Side-chain swaps in a nanobody directed at CutA

The target was the divalent-cation tolerance protein CutA.

Target sequence: MSDSNHDFCVVLTTTNDDENKHAIIKALLSKQLAACIQEIPMTSHYVWQEEVCHDSETLLVIKSKKSLYTLVEESIRELHNYEVPQIVQLDIAAGFQPYLSWIAANTLETQKH

Starting nanobody, numbered sequentially like the target: QVQLVESGGGLAKPGGSLRLSCVATGTFRRIYTMGWYRQAPGKDRELVAEISRGRRTKYADSVKGRFTISRDDAKNAVYLQMSDLKSEDTAVYYCNIILARFMPGDREKNSYWGQGTRVTVSS

Here is the predicted structure of the unmutated complex.
């Protein structure tokens, strides 16, 4: 298995709706686009009409491979209840190799670029 | 402005069928969820069925197997096919849509309701 620290990523997205959260989780896992998804309740603070506001949201922490990012992003966009959701990729610069190997074993194999 | 127009209600006999339609018109963002709710006299409004953009459906237990929800995104329409109607289905049926929120932090109104269409099931 050709696993390196630079092949893996975490994808972050947020939603304010429990059904949307479950739909995204189910789709990514059933399509093997993620090995694991952690959900974290959170409060988002932002400015709306010149006032500081806040919302309760859930952050999804999606464990995957960089080669799958485009498919992960598209699957989230297809299902998300926002038009312009947060979807960002964070590279895993270093990791415990058995864990990284587990990510590879539980996600789709893709062709090289 | 968003306007919802329901149609298809009316009188039915037990065991009969009706098809409700709701069309959203106006200028608005993509519709994420479309659904039907109902309210019988003296009772609270309750969910009957809803369908999301990904075609995921949710039904009240009391209508599973008898009612089918569907949507037509080109017409911004949602439909409720009601079969095997029962007297307990008598209510005013309301169409609801929820628009996609534009982005995190967008607090613009995104939920809209129709004025209702009456369904009466009587022996």
């Amino acid at each position: 298995m050709s696993d390196s620290n630079h092949d893996f990523c975490v994808v972050l997205t947020t939603t304010n709706d429990d059904e949307n959260k479950h739909a995204i989780i189910k789709a990514l896992l059933s399509k093997q686009l993620a090995a694991c998804i952690q959900e974290i309740p959170m409060t988002s603070h932002y400015v709306w009409q010149e006032e500081v506001c806040h919302d309760s949201e859930t952050l999804l922490v999606i464990k995957s491979k960089k080669s799958l990012y485009t498919l992960v992003e598209e699957s989230i966009r297809e299902l998300h209840n926002y038009e312009v959701p947060q979807i960002v990729q964070l590279d895993i610069a270093a990791g415990f190799q058995p864990y990284l190997s587990w990510i590879a074993a539980n996600t789709l194999e893709t062709q090289k670029h | 402005q968003v306007q919802l127009v329901e149609s298809g209600g009316g009188l039915a006999k037990p065991g009969g069928s009706l098809r409700l339609s709701c069309v959203a018109t106006g200028t608005f963002r993509r519709i994420y969820t479309m659904g039907w709710y109902r309210q019988a006299p003296g009772k609270d409004r309750e969910l009957v069925a809803e369908i999301s953009r990904g075609r995921r459906t949710k039904y009240a237990d009391s209508v599973k197997g008898r009612f089918t929800i569907s949507r037509d995104d080109a017409k911004n329409a949602v439909y409720l096919q009601m079969s095997d109607l029962k007297s307990e289905d008598t209510a005013v049926y309301y169409c609801n849509i929820i628009l996609a929120r534009f982005m995190p932090g967008d607090r613009e109104k995104n939920s809209y309701w129709g004025q209702g269409t009456r369904v009466t099931v009587s022996s």

All structures and binding effects described here are model predictions, not experimental findings.

The first variant of the starting binder, the initial baseline, was Tyr32→Ile + Arg101→Lys + Gly105→Lys. Tyr32, in CDR1, hydrogen-bonded to target Asn20 and lay against His80 and Asn81. In CDR3, Arg101 formed a salt bridge with target Asp55, and Gly105 grazed target Tyr46 and Trp48. The variant was predicted to bind less strongly than the baseline. Lys105 took over the salt bridge, but Ile32 touched only Asn81 and the binder's Phe102 lost its backbone bonds to target Glu83 and Val84. These losses probably outweighed the gain.

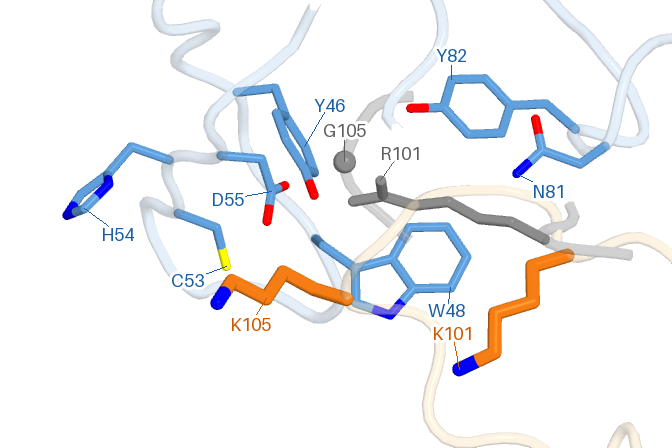
Arg101→Lys + Gly105→Lys near target Tyr46, Trp48 and Asp55, with old side chains gray, new ones orange and target residues blue. Only one of the repeated predictions is pictured each time, with dashes for its possible hydrogen bonds; the discussion ignores those that don't recur across predictions.

Glu50→Gly + Arg101→Lys + Gly105→Trp removed a CDR2 carboxylate near the like-charged target Glu19 and changed the same two CDR3 sites. Against the baseline, the computed result was worse. No reliable pose emerged, so contacts could not explain it.

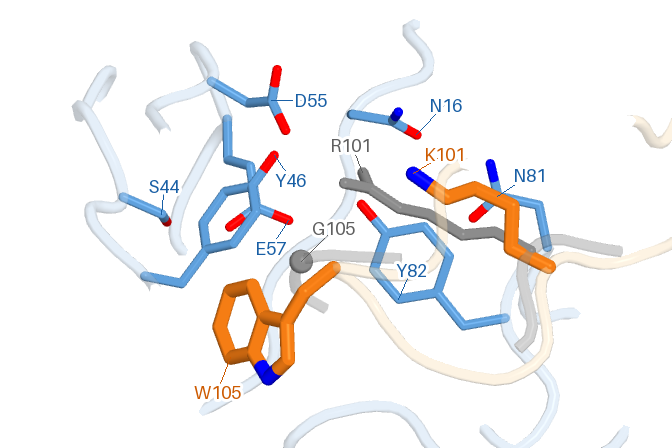
Arg101→Lys + Gly105→Trp near target Tyr46, Asp55 and Tyr82.

Tyr32→Arg + Pro104→Leu + Gly105→Leu replaced the CDR1 tyrosine, a proline resting on target Tyr82, and the adjacent glycine. Introduced into the binder, these swaps severely compromised predicted affinity. The pose was uncertain, but replacing proline and glycine together could have reshaped the loop.

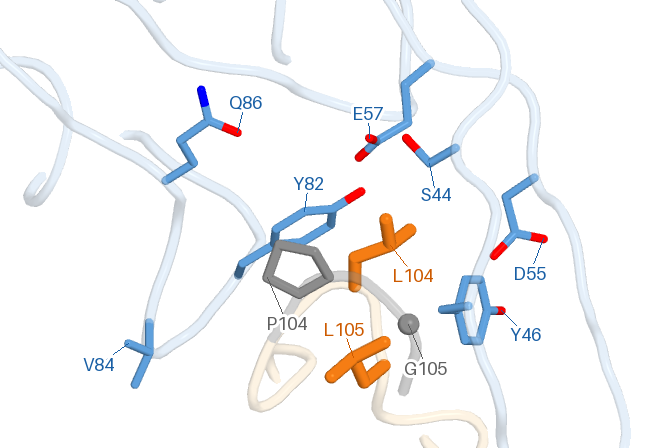
Pro104→Leu + Gly105→Leu near target Tyr46, Tyr82 and Val84.

Tyr32→Arg + Gly105→Leu repeated the swaps beside target Asn20 and Tyr46 while keeping the proline. This variant too was predicted to bind far less strongly, with no dependable pose. The proline swap was therefore unnecessary for the decline, although the other two could not be separated.

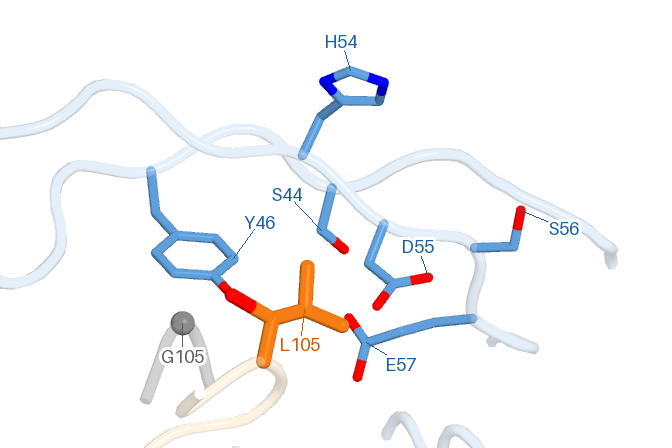
Gly105→Leu near target Tyr46, Asp55 and Glu57.

Glu50→Asn + Arg53→Tyr + Arg107→Lys neutralized the charge near target Glu19 and replaced two arginines. Arg53, in CDR2, bonded to the backbone of target Glu78; Arg107, in CDR3, engaged target Trp48, Cys53, His54 and Asp55. The computed result matched the baseline. Tyr53 leaned on Glu78, and Lys107 kept only Trp48. Relief of charge repulsion may have offset the lost bonds, but the baseline stood.

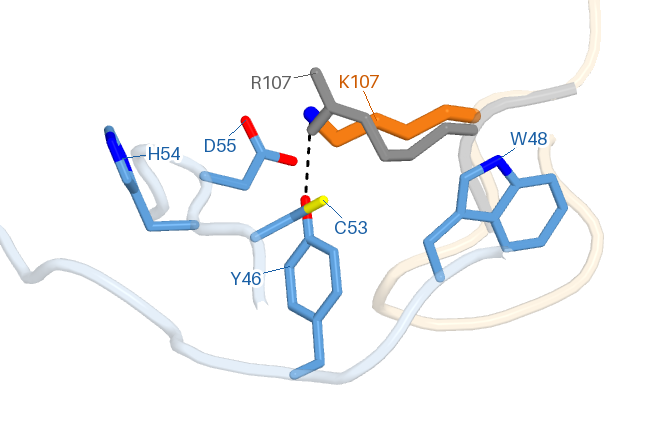
Arg107→Lys near target Trp48, Cys53, His54 and Asp55.

Ala100→Asn + Arg101→Gln + Phe102→Met changed the middle of CDR3. Ala100 touched target Glu83, Arg101 paired with Asp55, and Phe102 lay on Glu83 and Val84. Together the swaps improved predicted affinity, and the variant became the baseline. Asn100 packed along target Asn81 to Glu83 and hydrogen-bonded to Glu83. Gln101 traded the salt bridge for a hydrogen bond to target Asn16, while Met102 retained the packing. Neutral amides, which both donate and accept hydrogen bonds, seemed to suit this polar patch.

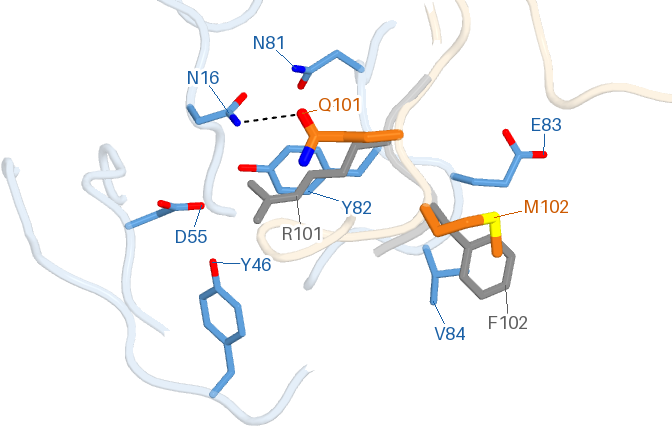
Arg101→Gln + Phe102→Met near target Asn16, Asp55, Glu83 and Val84.

In Arg30→Lys + Pro104→Leu + Asp106→Tyr, the original CDR1 arginine bonded to the backbone of target Arg77 and Glu78, Pro104 touched target Tyr46, Glu57 and Tyr82, and Asp106 met target Trp48. Modelled binding was far weaker than the baseline's. No convincing pose was found, though lysine's single amino group may have been a poor substitute for a branched guanidinium.

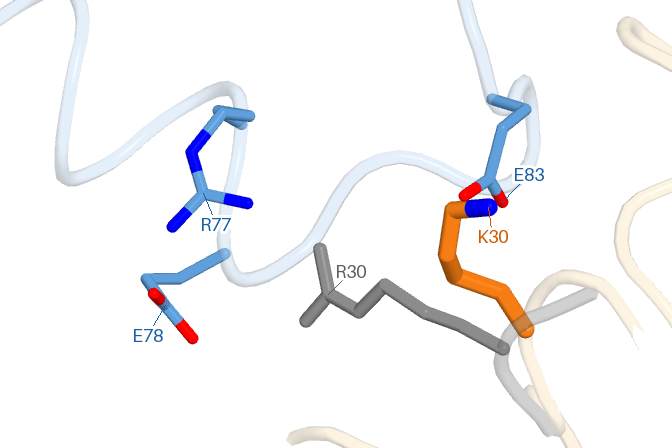
Arg30→Lys, laid onto the earlier design's pose, near target Arg77, Glu78 and Glu83.

Met103→Phe + Glu108→Ser altered two CDR3 residues, a methionine on target Trp48 and a glutamate by then without a steady partner. The computed result was better, and both swaps entered the baseline. Phe103 settled on target Val84, Ser108 and the binder's Arg107 met Trp48, and the binder's Arg30 regained a salt bridge to target Glu83. Hydrophobic packing and one less negative charge facing an acidic surface were both plausible causes.

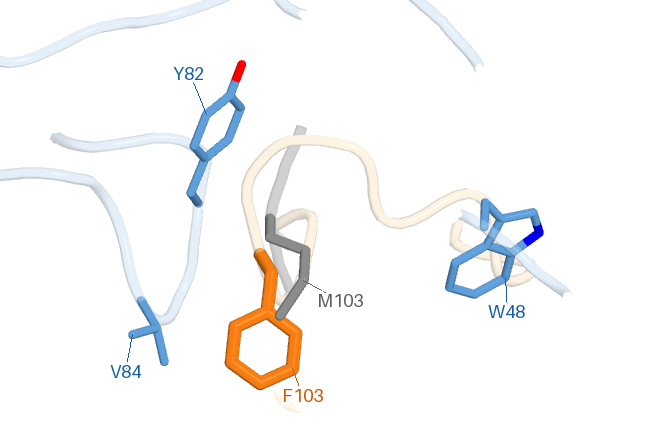
Met103→Phe near target Trp48, Tyr82 and Val84.

Phe103→Ile + Ser108→Asn revisited those contacts with target Val84 and Trp48. Predicted affinity was conserved, and the baseline was retained. Ile103 moved onto Trp48, while Asn108 only brushed target Gln49. Position 103 apparently accommodated more than one hydrophobic shape.

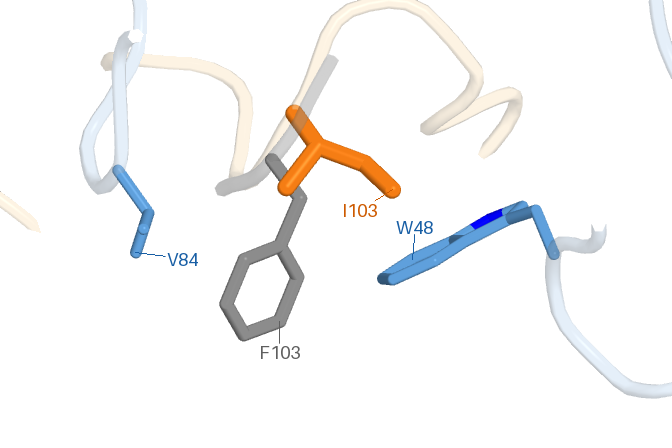
Phe103→Ile near target Trp48 and Val84.

Arg56→Ser + Asn100→Ala + Gln101→Arg shortened a CDR2 residue lying on target Glu19 and removed the amides bonded to target His80, Glu83 and Asn16. The variant was expected to bind less strongly than the baseline. Ser56 hydrogen-bonded to Glu19 and Arg101 recovered target Asp55, but Ala100 touched only Tyr82. The salt bridge seemingly could not replace the amide bonds.

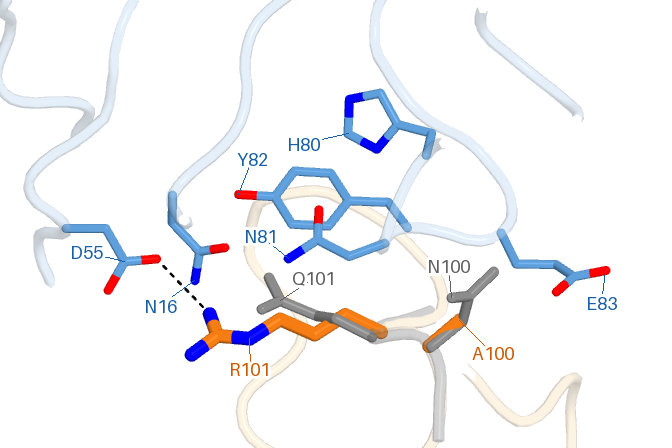
Asn100→Ala + Gln101→Arg near target Asn16, Asp55, His80 and Glu83.

Arg53→His + Phe103→Tyr + Asp106→Leu affected a hydrogen bond to the backbone of target His80 and packing on target Val84 and Trp48. The computed result fell far below the baseline. Without a trustworthy pose, the cause remained open.

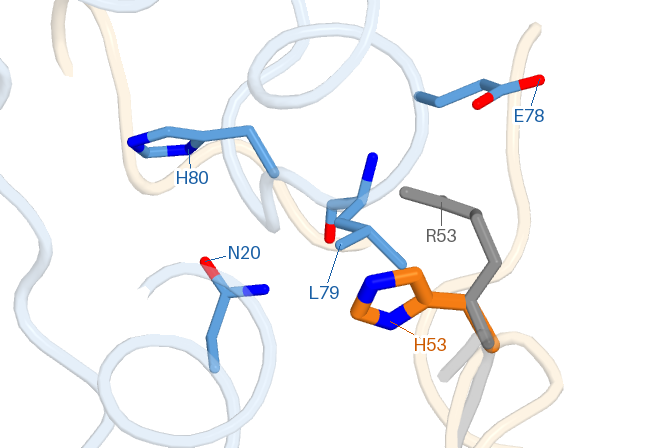
Arg53→His, laid onto the earlier design's pose, near target Glu78, Leu79 and His80.

Thr33→Ile + Ser52→Pro + Ile98→Arg involved peripheral residues: Ser52 in CDR2 skimmed target Glu19, while Thr33 in CDR1 and Ile98 in CDR3 made no lasting contact. These swaps raised predicted affinity and were carried forward. Pro52 packed against Glu19, Arg98 just reached target Asp17, and the binder's Tyr32 gained packing on Asp17. Ile33 stayed clear of the target. Such modest changes explained little, but a stiffer loop or added positive charge may have helped.

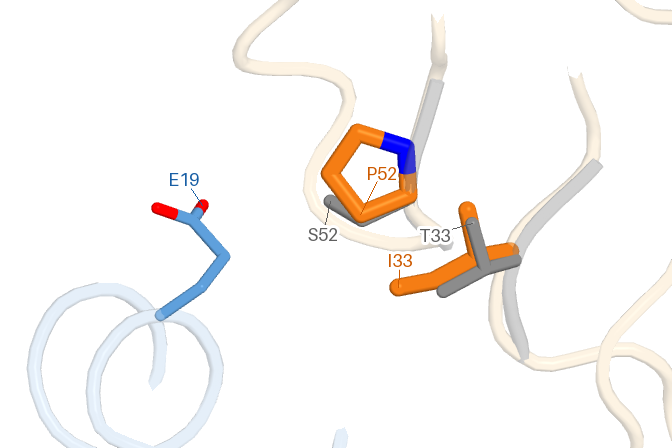
Ser52→Pro + Thr33→Ile, with target Glu19.

Asn100→Ala + Gln101→Arg again removed the amides facing target His80, Glu83 and Asn16, this time leaving Arg56 intact. The variant was predicted to bind far less strongly than the new baseline. Arg101 reached target Asp55, but the side-chain bonds of both amides vanished and the binder's Arg30 shifted away from target Arg77. This supported the value of the amides as a pair.

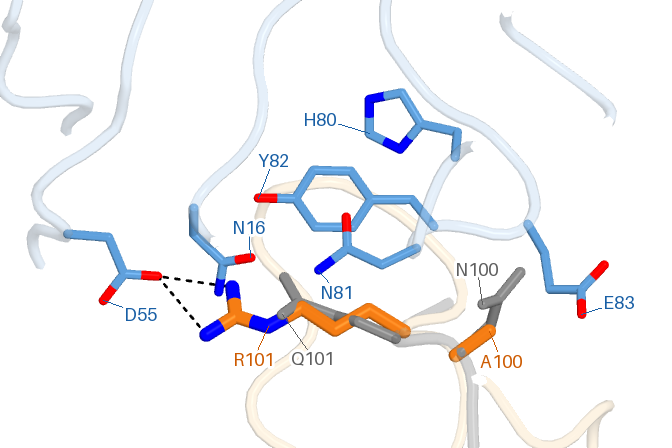
Asn100→Ala + Gln101→Arg near target Asn16, Asp55, His80 and Glu83.

Arg56→Ser + Asn100→Ala + Met102→Leu replaced an arginine now salt-bridged to target Glu19, the asparagine spanning target His80 to Glu83, and a methionine on Glu83. The computed result was much worse. Ser56 lost its partner, Ala100 scarcely touched the target, and Leu102 kept only backbone bonds, suggesting too little side-chain contact.

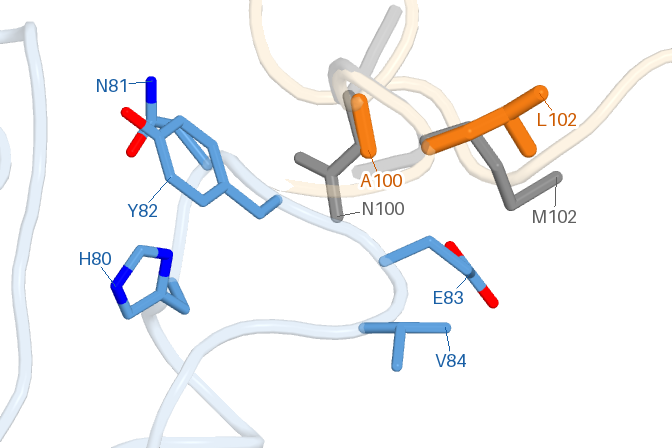
Asn100→Ala + Met102→Leu near target His80 to Val84.

Tyr32→Leu + Gly54→Arg + Asn100→Lys changed the tyrosine bonded to target Asp17 and Asn20, a CDR2 glycine grazing target Leu79, and the same asparagine. Predicted affinity dropped sharply. Leu32 touched only target Asn81, Arg54 hardly reached Glu78, and Lys100 lay on Glu83 without a salt bridge. Added positive charge apparently could not make up for well-placed hydrogen bonds.

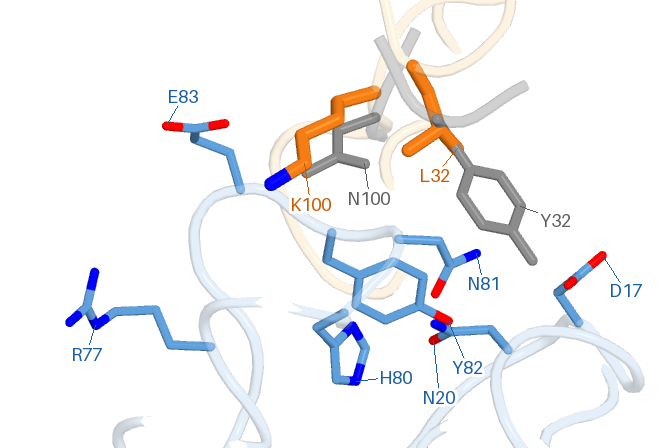
Tyr32→Leu + Asn100→Lys near target Asp17, Asn20, Asn81 and Glu83.

Asn100→Arg + Phe103→Ile + Gly105→Pro altered CDR3 where it met target His80 to Val84 and skirted Tyr46. Modelled binding was far weaker, and the pose was unresolved. Since Ile103 had been tolerated earlier, the long arginine or the backbone-restricting proline was the likelier cause.

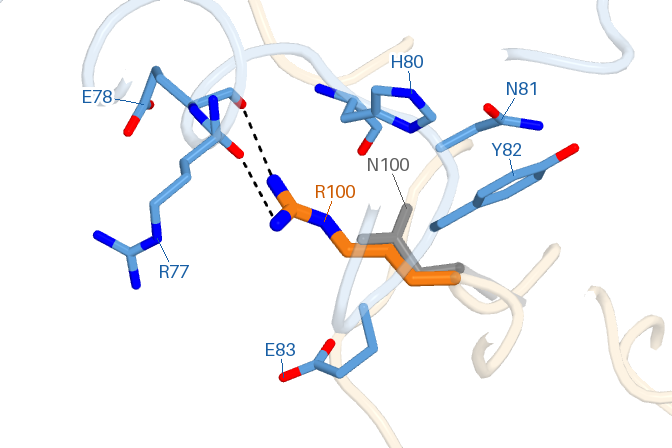
Asn100→Arg near target His80, Asn81, Tyr82 and Glu83.

Asn100→Ala + Met102→Leu changed two neighbors of target Glu83 while sparing Arg56. Against the baseline, the computed result was much worse. Ala100 again made almost no contact, and Leu102 lost its packing. The pair was thus sufficient for a large decline, with the asparagine's loss the leading suspect given the other variants at that position.

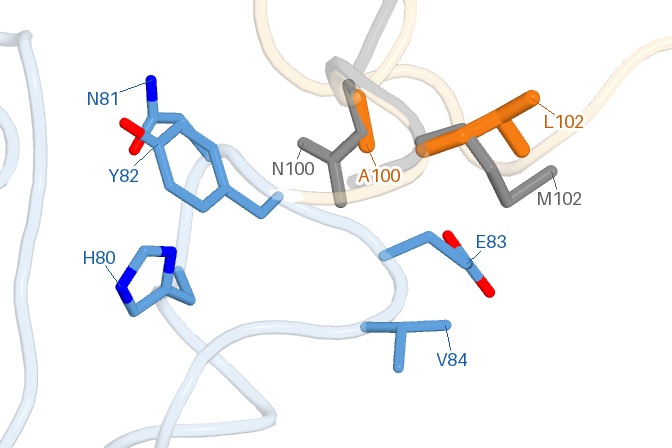
Asn100→Ala + Met102→Leu near target His80 to Val84.

Arg56→Leu + Arg107→Met + Ser108→Leu replaced the arginines paired with target Glu19 and Asp55, along with a serine just touching target Trp48. These swaps greatly reduced predicted affinity. Both salt bridges disappeared, and none of the new side chains packed closely. Nonpolar groups were probably ill suited to these acidic sites.

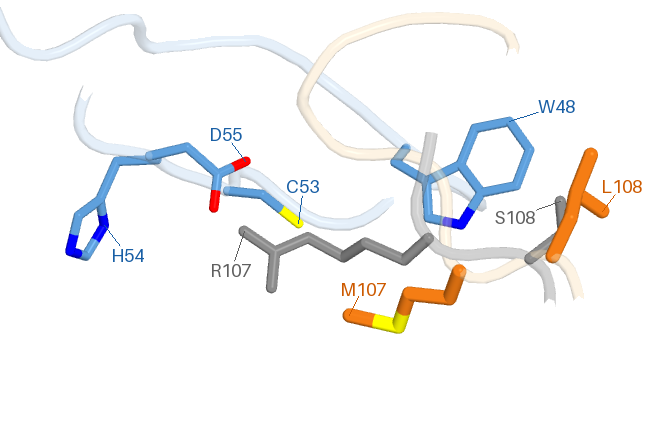
Arg107→Met + Ser108→Leu near target Trp48, Cys53, His54 and Asp55.

Arg30→Ser + Arg56→Asp + Gly105→Glu changed the salt-bridge partners of target Glu83 and Glu19 and the glycine near target Asp55. The variant was predicted to bind far less strongly. Ser30 bonded to Glu83 but no longer reached target Arg77 or Glu78, Asp56 faced the like charge of Glu19, and Glu105 rested on target Tyr46. Lost attraction and new repulsion likely acted together.

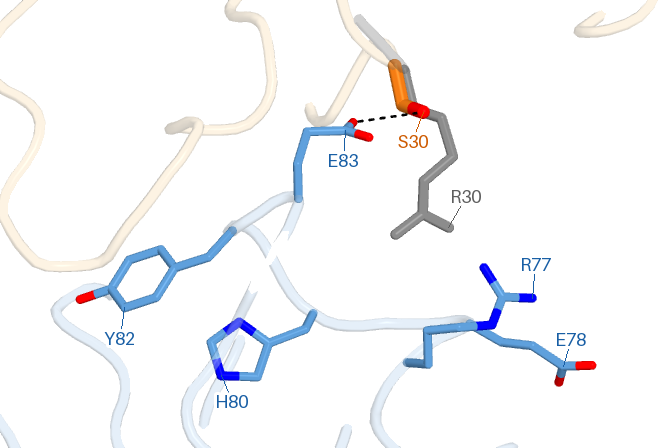
Arg30→Ser near target Arg77, Glu78 and Glu83.

The best design combined Thr33→Ile + Ser52→Pro + Ile98→Arg + Ala100→Asn + Arg101→Gln + Phe102→Met + Met103→Phe + Glu108→Ser. It was predicted to bind far better than the starting nanobody, with a confidently modelled interface.

Final sequence: QVQLVESGGGLAKPGGSLRLSCVATGTFRRIYIMGWYRQAPGKDRELVAEIPRGRRTKYADSVKGRFTISRDDAKNAVYLQMSDLKSEDTAVYYCNIRLNQMFPGDRSKNSYWGQGTRVTVSS

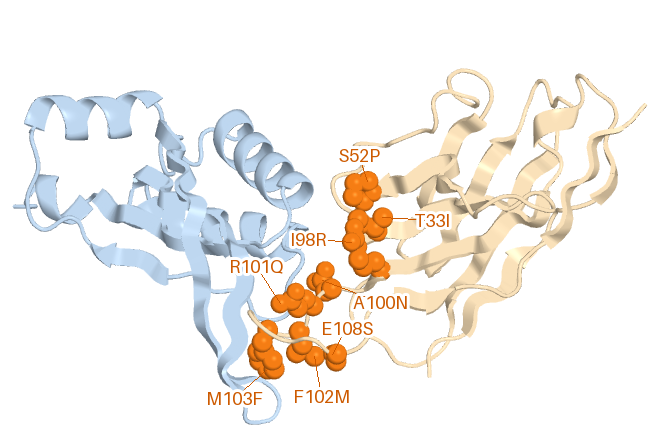
The final complex, with the target pale blue, the binder pale orange and side chains that differ from the start as orange spheres.

The predictions favored a binder whose CDR3 followed the target loop from His80 to Val84, with amides at positions 100 and 101, backbone hydrogen bonds from 101 and 102, methionine at 102 and a hydrophobic residue at 103. Around this core they favored Tyr32 against target Asp17 and Asn20, and arginines at 30, 56 and 107 against target Glu83, Glu19 and Asp55, although lysine at 107 was tolerated in one combination. The best design also had proline at 52, arginine at 98 and a small neutral residue at 108.

The predictions disfavored removing the arginines' charge, placing an acid beside target Glu19, and putting alanine or a long basic residue at 100. Every variant that replaced Tyr32, Pro104, Gly105 or Asp106 also fared worse. Because swaps always came in groups, these preferences remain inferences about the individual positions.